The nanobody covered a largely helical patch on a bacterial MmcQ/YjbR family DNA-binding protein, where exposed hydrophobic side chains lay among acidic and basic ones. All structures and binding effects described here were calculated, and only experiments could confirm them.

Target sequence: MTASRKGLTFEDIRRIALSFPGVEEGTSYGTPAFRVSRKFITRLHDEGEAMVMRMPFEEREMLMAREPETYFITDHYRDYPTVLVRISAVAEPVFRTLFERNWRAAAAKKHLKEFDGV

Starting nanobody: QVQLQESGGGLVQPGGSLRLSCAASGLINSYALMSWYRQAPGKERELVATTLLDGDYEQYADSVKGRFTISRDNAKNTVSLQMNSLKPEDTAVYYCNLLIIGIRGISDYWGQGTQVTVSS

Computed backbone of the complex, before any changes:
């Protein structure tokens, strides 16, 4: 087995999130959360081992099938378009892509222009 | 569109080896996982091994750990599965799968499959 450099710490998550224009850290349901323009992007799950991220049901199922140790849900999220992303198992480039996708859905035009270099 | 082509299947005796290969055609400019799945008659398709196309990540099903090795060729869009110490229960159609993780969505692509038969 090749030694894996996959997996992050919450400090890595914070660094990645705060690198996006307009992102601020706060709390949601008692755990750290990240928002842009006061709109939710993600938060640390109650167990502290995963990030709670919006994801369409079909995409969630595709990820969970391939990497069940990384992508999972609890019964609470069964009927919500949401996936839990285990911090210690997710690769940084993948997390960055998932974060950017959700950030773009929430960010103001000025933030999008800043990120895209226009 | 991305197209996948598997090769390398065949008939082999127990204890033997085979090397499967999967070539992806098309532009991949997002993060991607390439995986091998297998499906035996009357069974559900199961994940065998996964690798990150542009990084250090490998995952194996418990049933193949230590016997199978997923690897990438120098051309980033090609992966191989080295299968050693083959057993009759490894008999299945093996499918290559590409999962693309992009800012606009997550989508997957499947090859047509290659038969591996382990029998005396």

Numbering runs sequentially along each chain, without an antibody scheme, and every edit refers to the binder. At the start, CDR3 supplied most of the interface. Its L99, I101 and I106 lay against target M55, M62, L63 and V94, its I103 rested on target E100, and its N97 and D108 engaged target R66. Each round was built on the working design, the best one so far, and compared with it.

## Round 1: T50W

T50W left computed binding about level. Binder T50, in CDR2, had only grazed target R66, and the tryptophan found no lasting partner as the pose shifted. The larger ring offered more surface but apparently had no use for it. The starting sequence remained the working design.

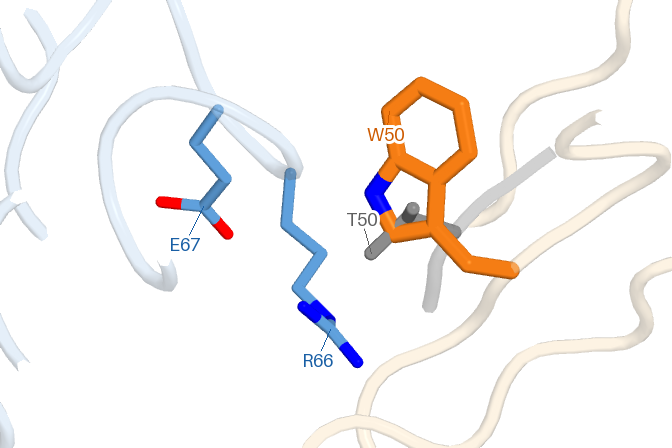
T50W near target R66 and E67, with the old side chain in gray, the new one in orange and target residues in blue. Dashes in these pictures mark polar contacts in a single prediction; a bond that most other predictions lack is treated as absent in the text.

## Round 2: T50Y+L99Y

T50Y+L99Y brought no clear predicted gain or loss. Binder Y50 made no consistent contact, while Y99 in CDR3 lay against target M62 and R66 as the leucine had. Binder I106 came away from target M55, and binder D108 from target M62. Two added rings had reached nothing new, and neither was kept.

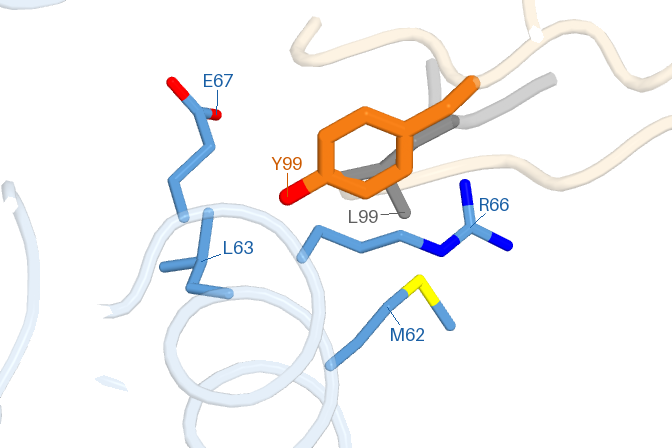
L99Y beside target M62, L63, R66 and E67.

## Round 3: S35Q

With S35Q, the modelled interface was essentially unchanged. Serine at this CDR1 position only brushed target R66, and glutamine did the same. Its longer side chain can accept hydrogen bonds from arginine, but none appeared, and the serine stayed.

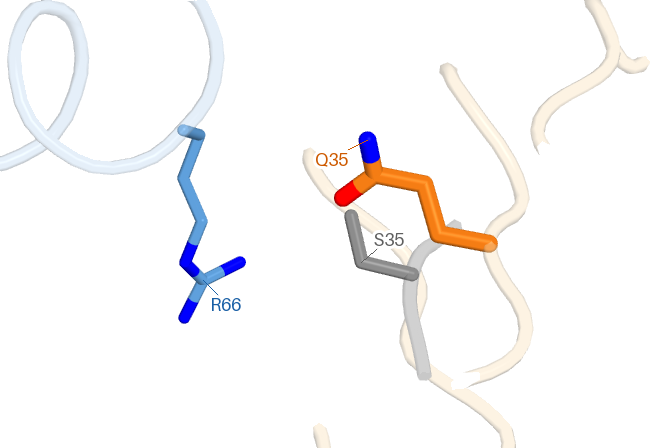
S35Q near target R66.

## Round 4: I103P+G105Y

I103P+G105Y gave a predicted loss. Binder I103 had rested on target E100, whereas proline only skimmed target T97, E100 and R101. Binder Y105 stayed as peripheral to target E59 and R101 as the glycine had been, although binder I106 picked up R101. Lost packing at 103 or tighter backbone constraints on CDR3 could have been responsible. The pair was dropped.

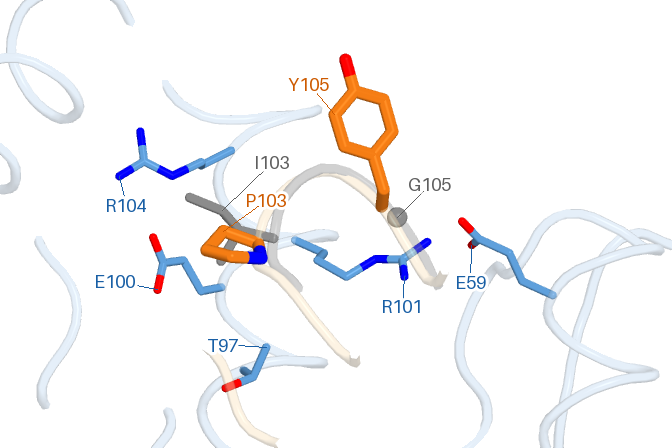
I103P+G105Y with target E59, T97, E100, R101 and R104.

## Round 5: Y57H+I106F

The modelled interface improved with Y57H+I106F. In CDR2, Y57 had lain on target E67 and hydrogen-bonded to target E69. The histidine instead sat against target K6 and A91 and bonded to the backbone of target A89. In CDR3, F106 retained the backbone hydrogen bond to target E59 and the packing on E59 and L63, while exchanging M55 for M62 and L98. A broad aromatic ring plausibly suited this hydrophobic patch between helices.

Binder T50 and Q59 also settled against target E67, and T50 bonded to the backbone of target R66, though binder D108 left target M62. The two edits could not be credited separately, and both entered the working design.

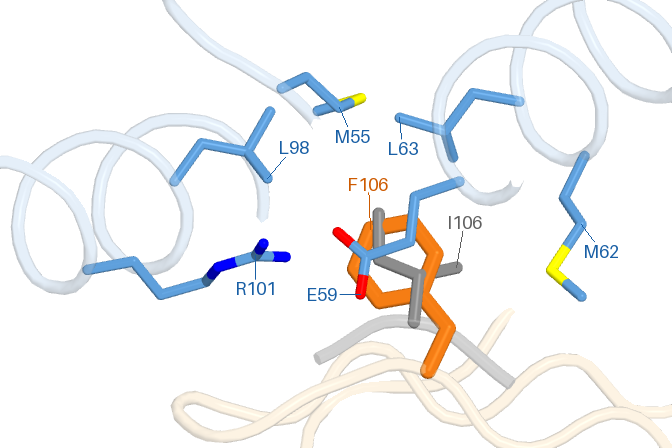
I106F among target M55, E59, M62, L63, L98 and R101.

## Round 6: L52V+F106A

Computed binding went down with L52V+F106A. Binder L52 had covered target P93 and V94, but the shorter valine merely brushed target A91. Binder A106 kept only its packing on target E59, giving up M62, L63, L98 and the backbone bond. A new hydrogen bond from framework Y37 to target R66 did not make up the difference. Both edits removed hydrophobic surface, the likely cost, and both were discarded.

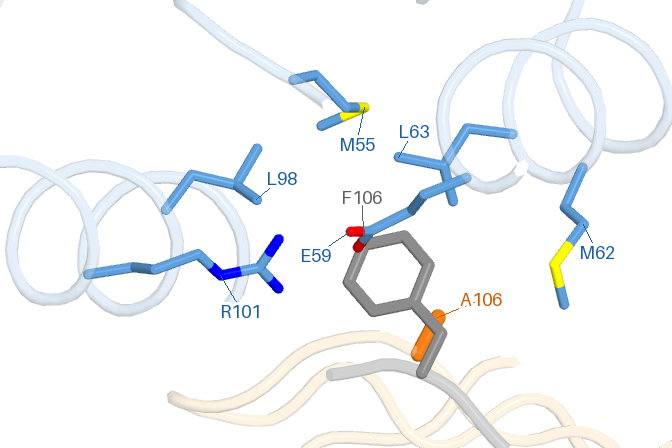
F106A with target M55, E59, M62, L63, L98 and R101.

## Round 7: Q59Y+I101H

Q59Y+I101H produced a large predicted loss, and the variant could not be placed reliably on the target. Beforehand, binder Q59 had lain on target E67 and hydrogen-bonded to target T70, while binder I101 touched target V94. Tyrosine may have crowded the first site, or polar histidine may have suited the second poorly, but there were no dependable new contacts to judge by. The working design stood.

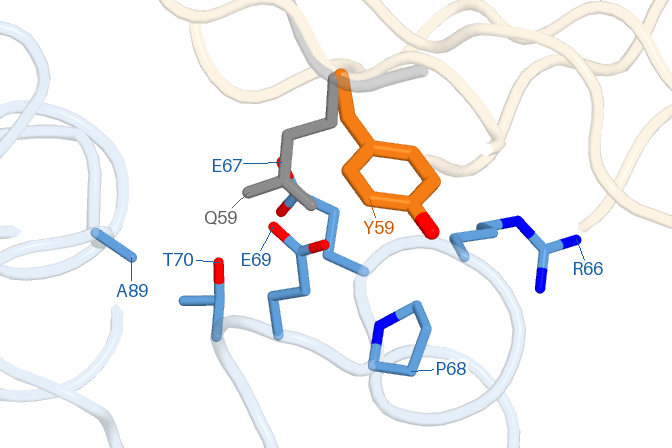
Q59Y, with the variant laid onto the earlier design's pose, near target R66, E67, P68, E69, T70 and A89.

## Round 8: L33Q+I103R

The modelled interface deteriorated sharply with L33Q+I103R. Binder Q33 replaced leucine's packing on target E67 with a hydrogen bond. Binder R103 formed a salt bridge with target E100, but no longer lay on T97 and brought its positive charge close to target R104. Binder T50 and Q59 also lost their packing on target E67. The new polar bonds probably could not repay the lost packing and nearby repulsion. Neither edit was retained.

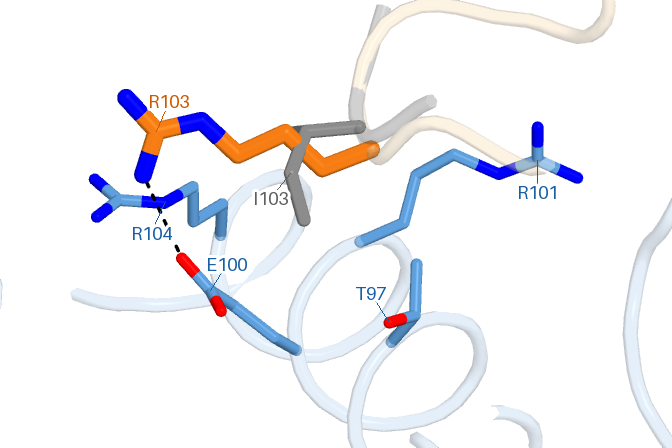
I103R beside target T97, E100, R101 and R104.

## Round 9: S35N

S35N lowered computed binding. The asparagine pressed against target R66, which serine had hardly reached, and binder F106 gained target M55. However, binder Q59 lost its hydrogen bond to target T70, and binder I103 slipped off target T97. Size alone was a poor explanation, since the larger glutamine had been neutral in the starting design. Closer contact with R66 may have disturbed the fit elsewhere, and S35 was kept.

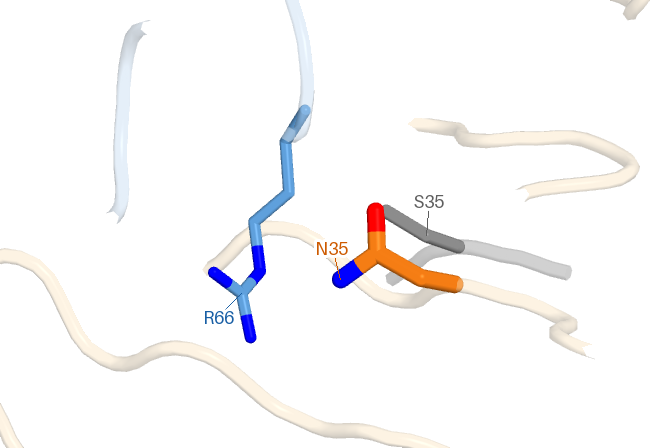
S35N next to target R66.

## Round 10: L99F

A predicted loss followed L99F. The phenylalanine kept leucine's contacts with target M62 and R66 and added L63, while binder F106 reached target M55 and R101. Meanwhile, binder T50 lost its bond to the backbone of target R66 and its packing on E67. Extra CDR3 contact seemed to come at CDR2's expense. Tyrosine had been tolerated here in round 2, alongside T50Y, so the cost of a ring may have depended on its neighbours. Leucine stayed.

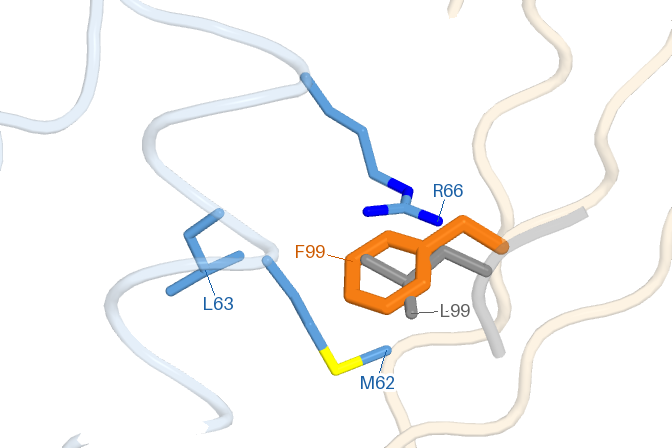
L99F against target M62, L63 and R66.

## Round 11: G102W+D108E

With G102W+D108E, the modelled interface deteriorated. Binder W102 hardly touched target T97 and R101, much like the glycine. Binder E108 preserved the salt bridge to target R66 and reached M62, and the backbone of binder I103 bonded to target R101. Binder T50 again let go of target R66 and E67, which may have outweighed these additions. The effect could not be assigned to either edit, and both were set aside.

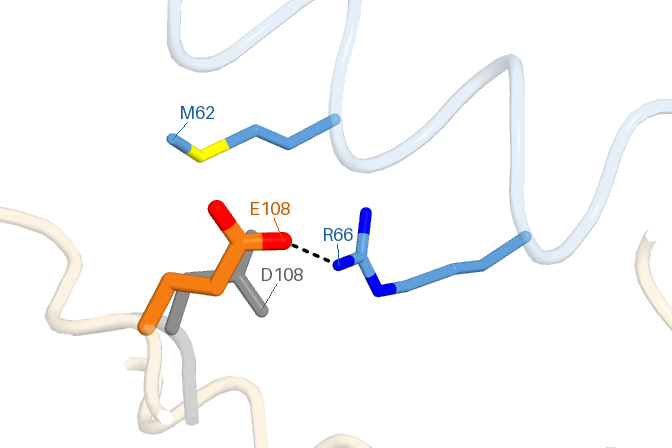
D108E with target M62 and R66.

## Round 12: Y31S+G102S

Y31S+G102S delivered a predicted gain. In CDR1, Y31 had rested on target P93, whereas serine only skirted target P93, V94 and T97. Binder S102 remained at the margin of target T97 and R101. Binder I103 traded target T97 for R104, and binder T50 lost its bond to the backbone of target R66. These contacts did not readily explain the improvement, though a subtle change in how the loops sat was possible. Both serines were carried forward.

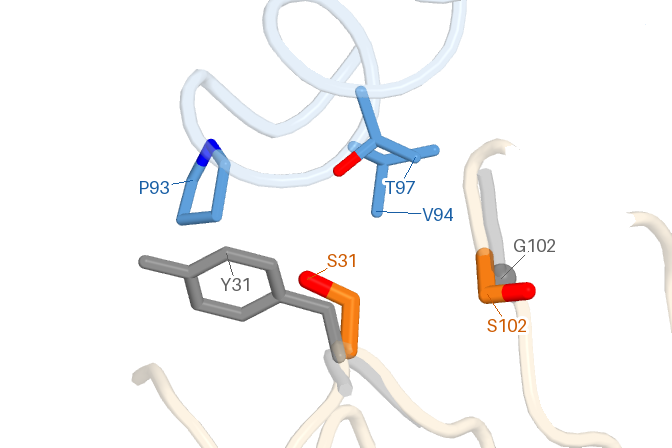
Y31S+G102S near target P93, V94 and T97.

## Round 13: D56F+I101S

Computed binding fell steeply with D56F+I101S, and no trustworthy binding arrangement emerged. Binder D56 in CDR2 had lacked a regular target partner, while binder I101 had lain on target V94. As in round 7, a polar replacement for I101 accompanied a severe loss, suggesting that its hydrophobic bulk supported the interface or the loop itself. The second edit in each pair left that unproven. The working design was unchanged.

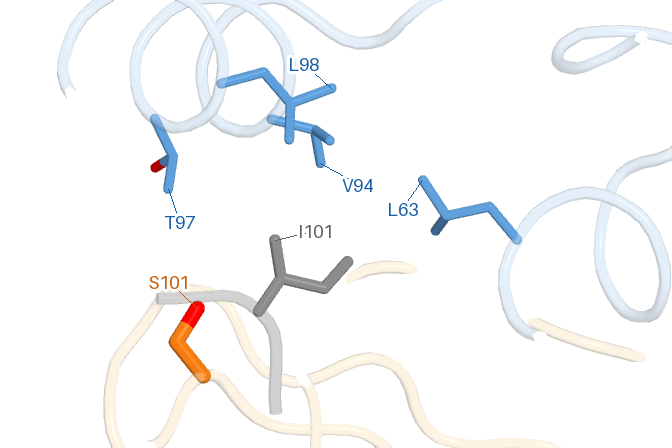
I101S, with the variant laid onto the earlier design's pose, near target L63, V94, T97 and L98.

## Round 14: I103L+F106I

I103L+F106I resulted in a predicted loss. Binder L103 still lay along target E100 and R101 but no longer reached R104. Restoring isoleucine at binder position 106 preserved the contacts with target E59, M62 and L63 and regained M55, yet surrendered L98. Binder I101 gained target L63. Both replacements were hydrophobic, so shape and reach probably mattered at one or both sites. I103 and F106 were retained.

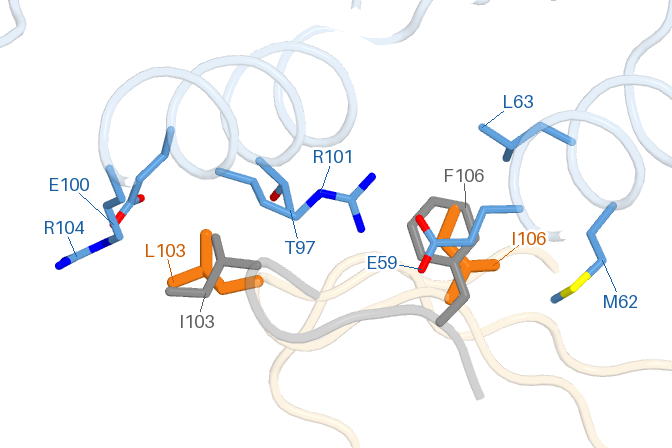
I103L+F106I with target E59, M62, L63, T97, E100, R101 and R104.

## Round 15: L33Y

Computed binding went up with L33Y. Binder L33 had packed against target R66 and E67, and tyrosine kept both contacts while adding a hydrogen bond to E67. Its ring could lie along the carbon-rich stems of these charged residues while its hydroxyl served as a polar partner. Glutamine in round 8 had offered the bond without the packing.

Binder T50, D54 and H57 gained packing on target R66, P93 and K6, respectively. Binder L47 left target R66, binder I101 left target V94, and binder Q59 lost its bond to target T70. The benefit belonged to this single edit, which joined the working design.

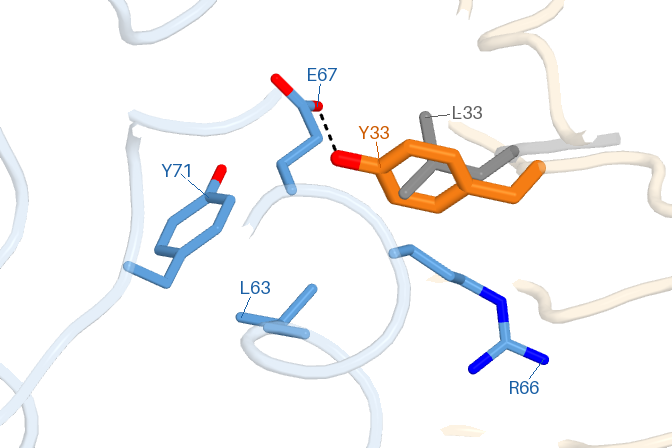
L33Y beside target L63, R66, E67 and Y71.

## Round 16: L99D+S102Y

L99D+S102Y caused a severe predicted loss, leaving no credible model of the complex. Binder L99 had covered target M62 and R66, while binder S102 lay at the fringe of target T97 and R101. Aspartate might have paired with the arginine, but it also removed hydrophobic surface and would have put a charge beside methionine. That was a plausible cause, although the tyrosine could have contributed. Both edits were rejected.

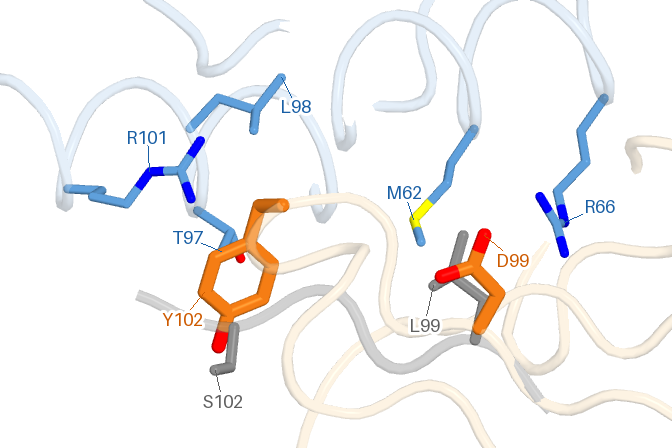
L99D+S102Y, with the variant laid onto the earlier design's pose, near target M62, R66, T97, L98 and R101.

## Round 17: T50P+S102G

The modelled interface held roughly steady with T50P+S102G. Binder P50 rested on target R66 as threonine had, and G102 stayed marginal to target T97 and R101. Binder L47 regained target R66, while binder H57 left target K6. Neither removed hydroxyl appeared essential, hinting that Y31S had mattered more in round 12, though it was never tried alone. The pair was not adopted.

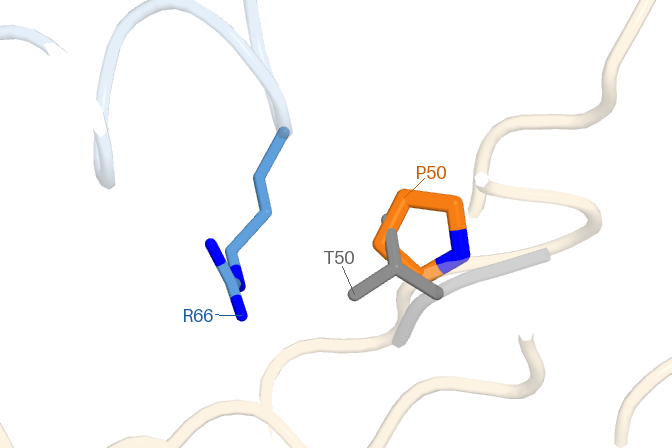
T50P next to target R66.

## Round 18: S102T

S102T made no appreciable difference to computed binding. Threonine, like serine, made only glancing contact with target T97 and R101, so its extra methyl group apparently had little to engage. The working design kept S102.

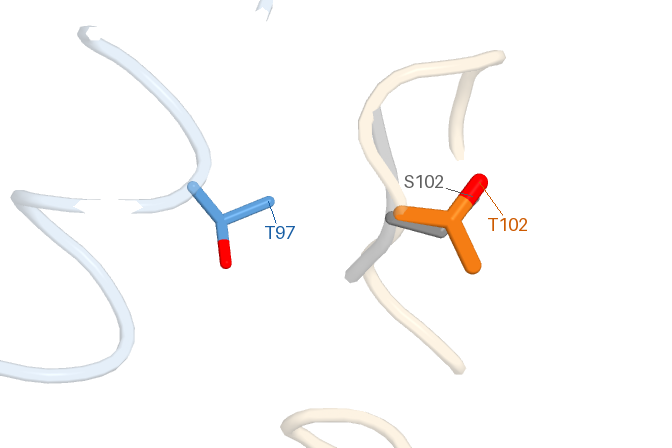
S102T near target T97.

## Round 19: Y33L+S35D

Y33L+S35D sent computed binding down. Binder L33 lost the tyrosine's hydrogen bond to target E67 and only brushed R66 and E67. Binder D35 formed a salt bridge with target R66, but binder T50 came off that arginine and binder H57 left target K6 and V90. Undoing the edit from round 15 probably contributed, and the new charge pair did not rescue the variant. It was not carried forward.

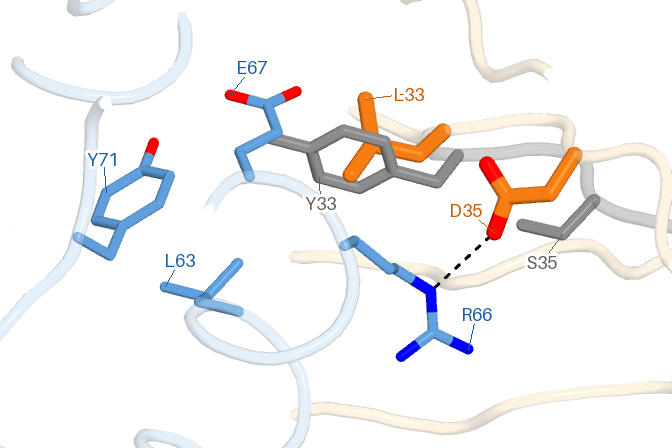
Y33L+S35D with target L63, R66, E67 and Y71.

## The final design

The best design overall came from round 15 and carried Y31S+L33Y+Y57H+G102S+I106F. It showed a large predicted gain over the start, with a confidently modelled interface.

Final nanobody: QVQLQESGGGLVQPGGSLRLSCAASGLINSSAYMSWYRQAPGKERELVATTLLDGDHEQYADSVKGRFTISRDNAKNTVSLQMNSLKPEDTAVYYCNLLIISIRGFSDYWGQGTQVTVSS

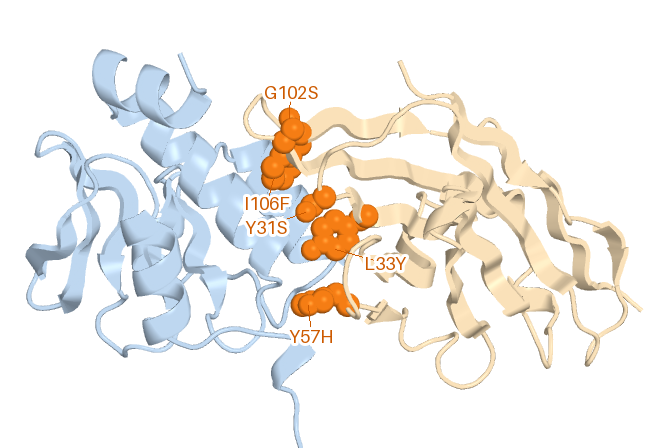
The whole final complex, with the target in pale blue, the binder in pale orange and side chains that differ from the start as orange spheres.

## What the predictions favored

On the hydrophobic patch, the predictions favored an aromatic side chain at binder position 106, spanning target M62, L63 and L98 while its backbone bonded to target E59. Leucine suited binder position 99, against target M62 and R66, and binder D108 also lay on M62. Binder I103 ran along target E100, R101 and R104.

Around target R66 and E67, they favored packing combined with hydrogen bonds. Binder Y33 provided both and had the clearest support from a single edit. Binder Y37 and N97 bonded to R66, with T50 resting against it. In CDR2, H57 bonded to target E67 and the backbone of K6 and packed on V90 and A91. Binder L52 and D54 covered target V94 and P93, and binder D56 formed a salt bridge with target R5. Small residues sufficed at binder positions 31 and 102.

The predictions disfavored asparagine at binder position 35 and phenylalanine at 99. On the weaker evidence of paired edits, they also argued against polar replacements at 99 and 101, smaller side chains at 52 and 106, and positive charge at 103, close to target R104. A new salt bridge or a larger side chain was not enough for a predicted gain, and the most promising kind of edit kept its existing packing while adding a well-placed contact.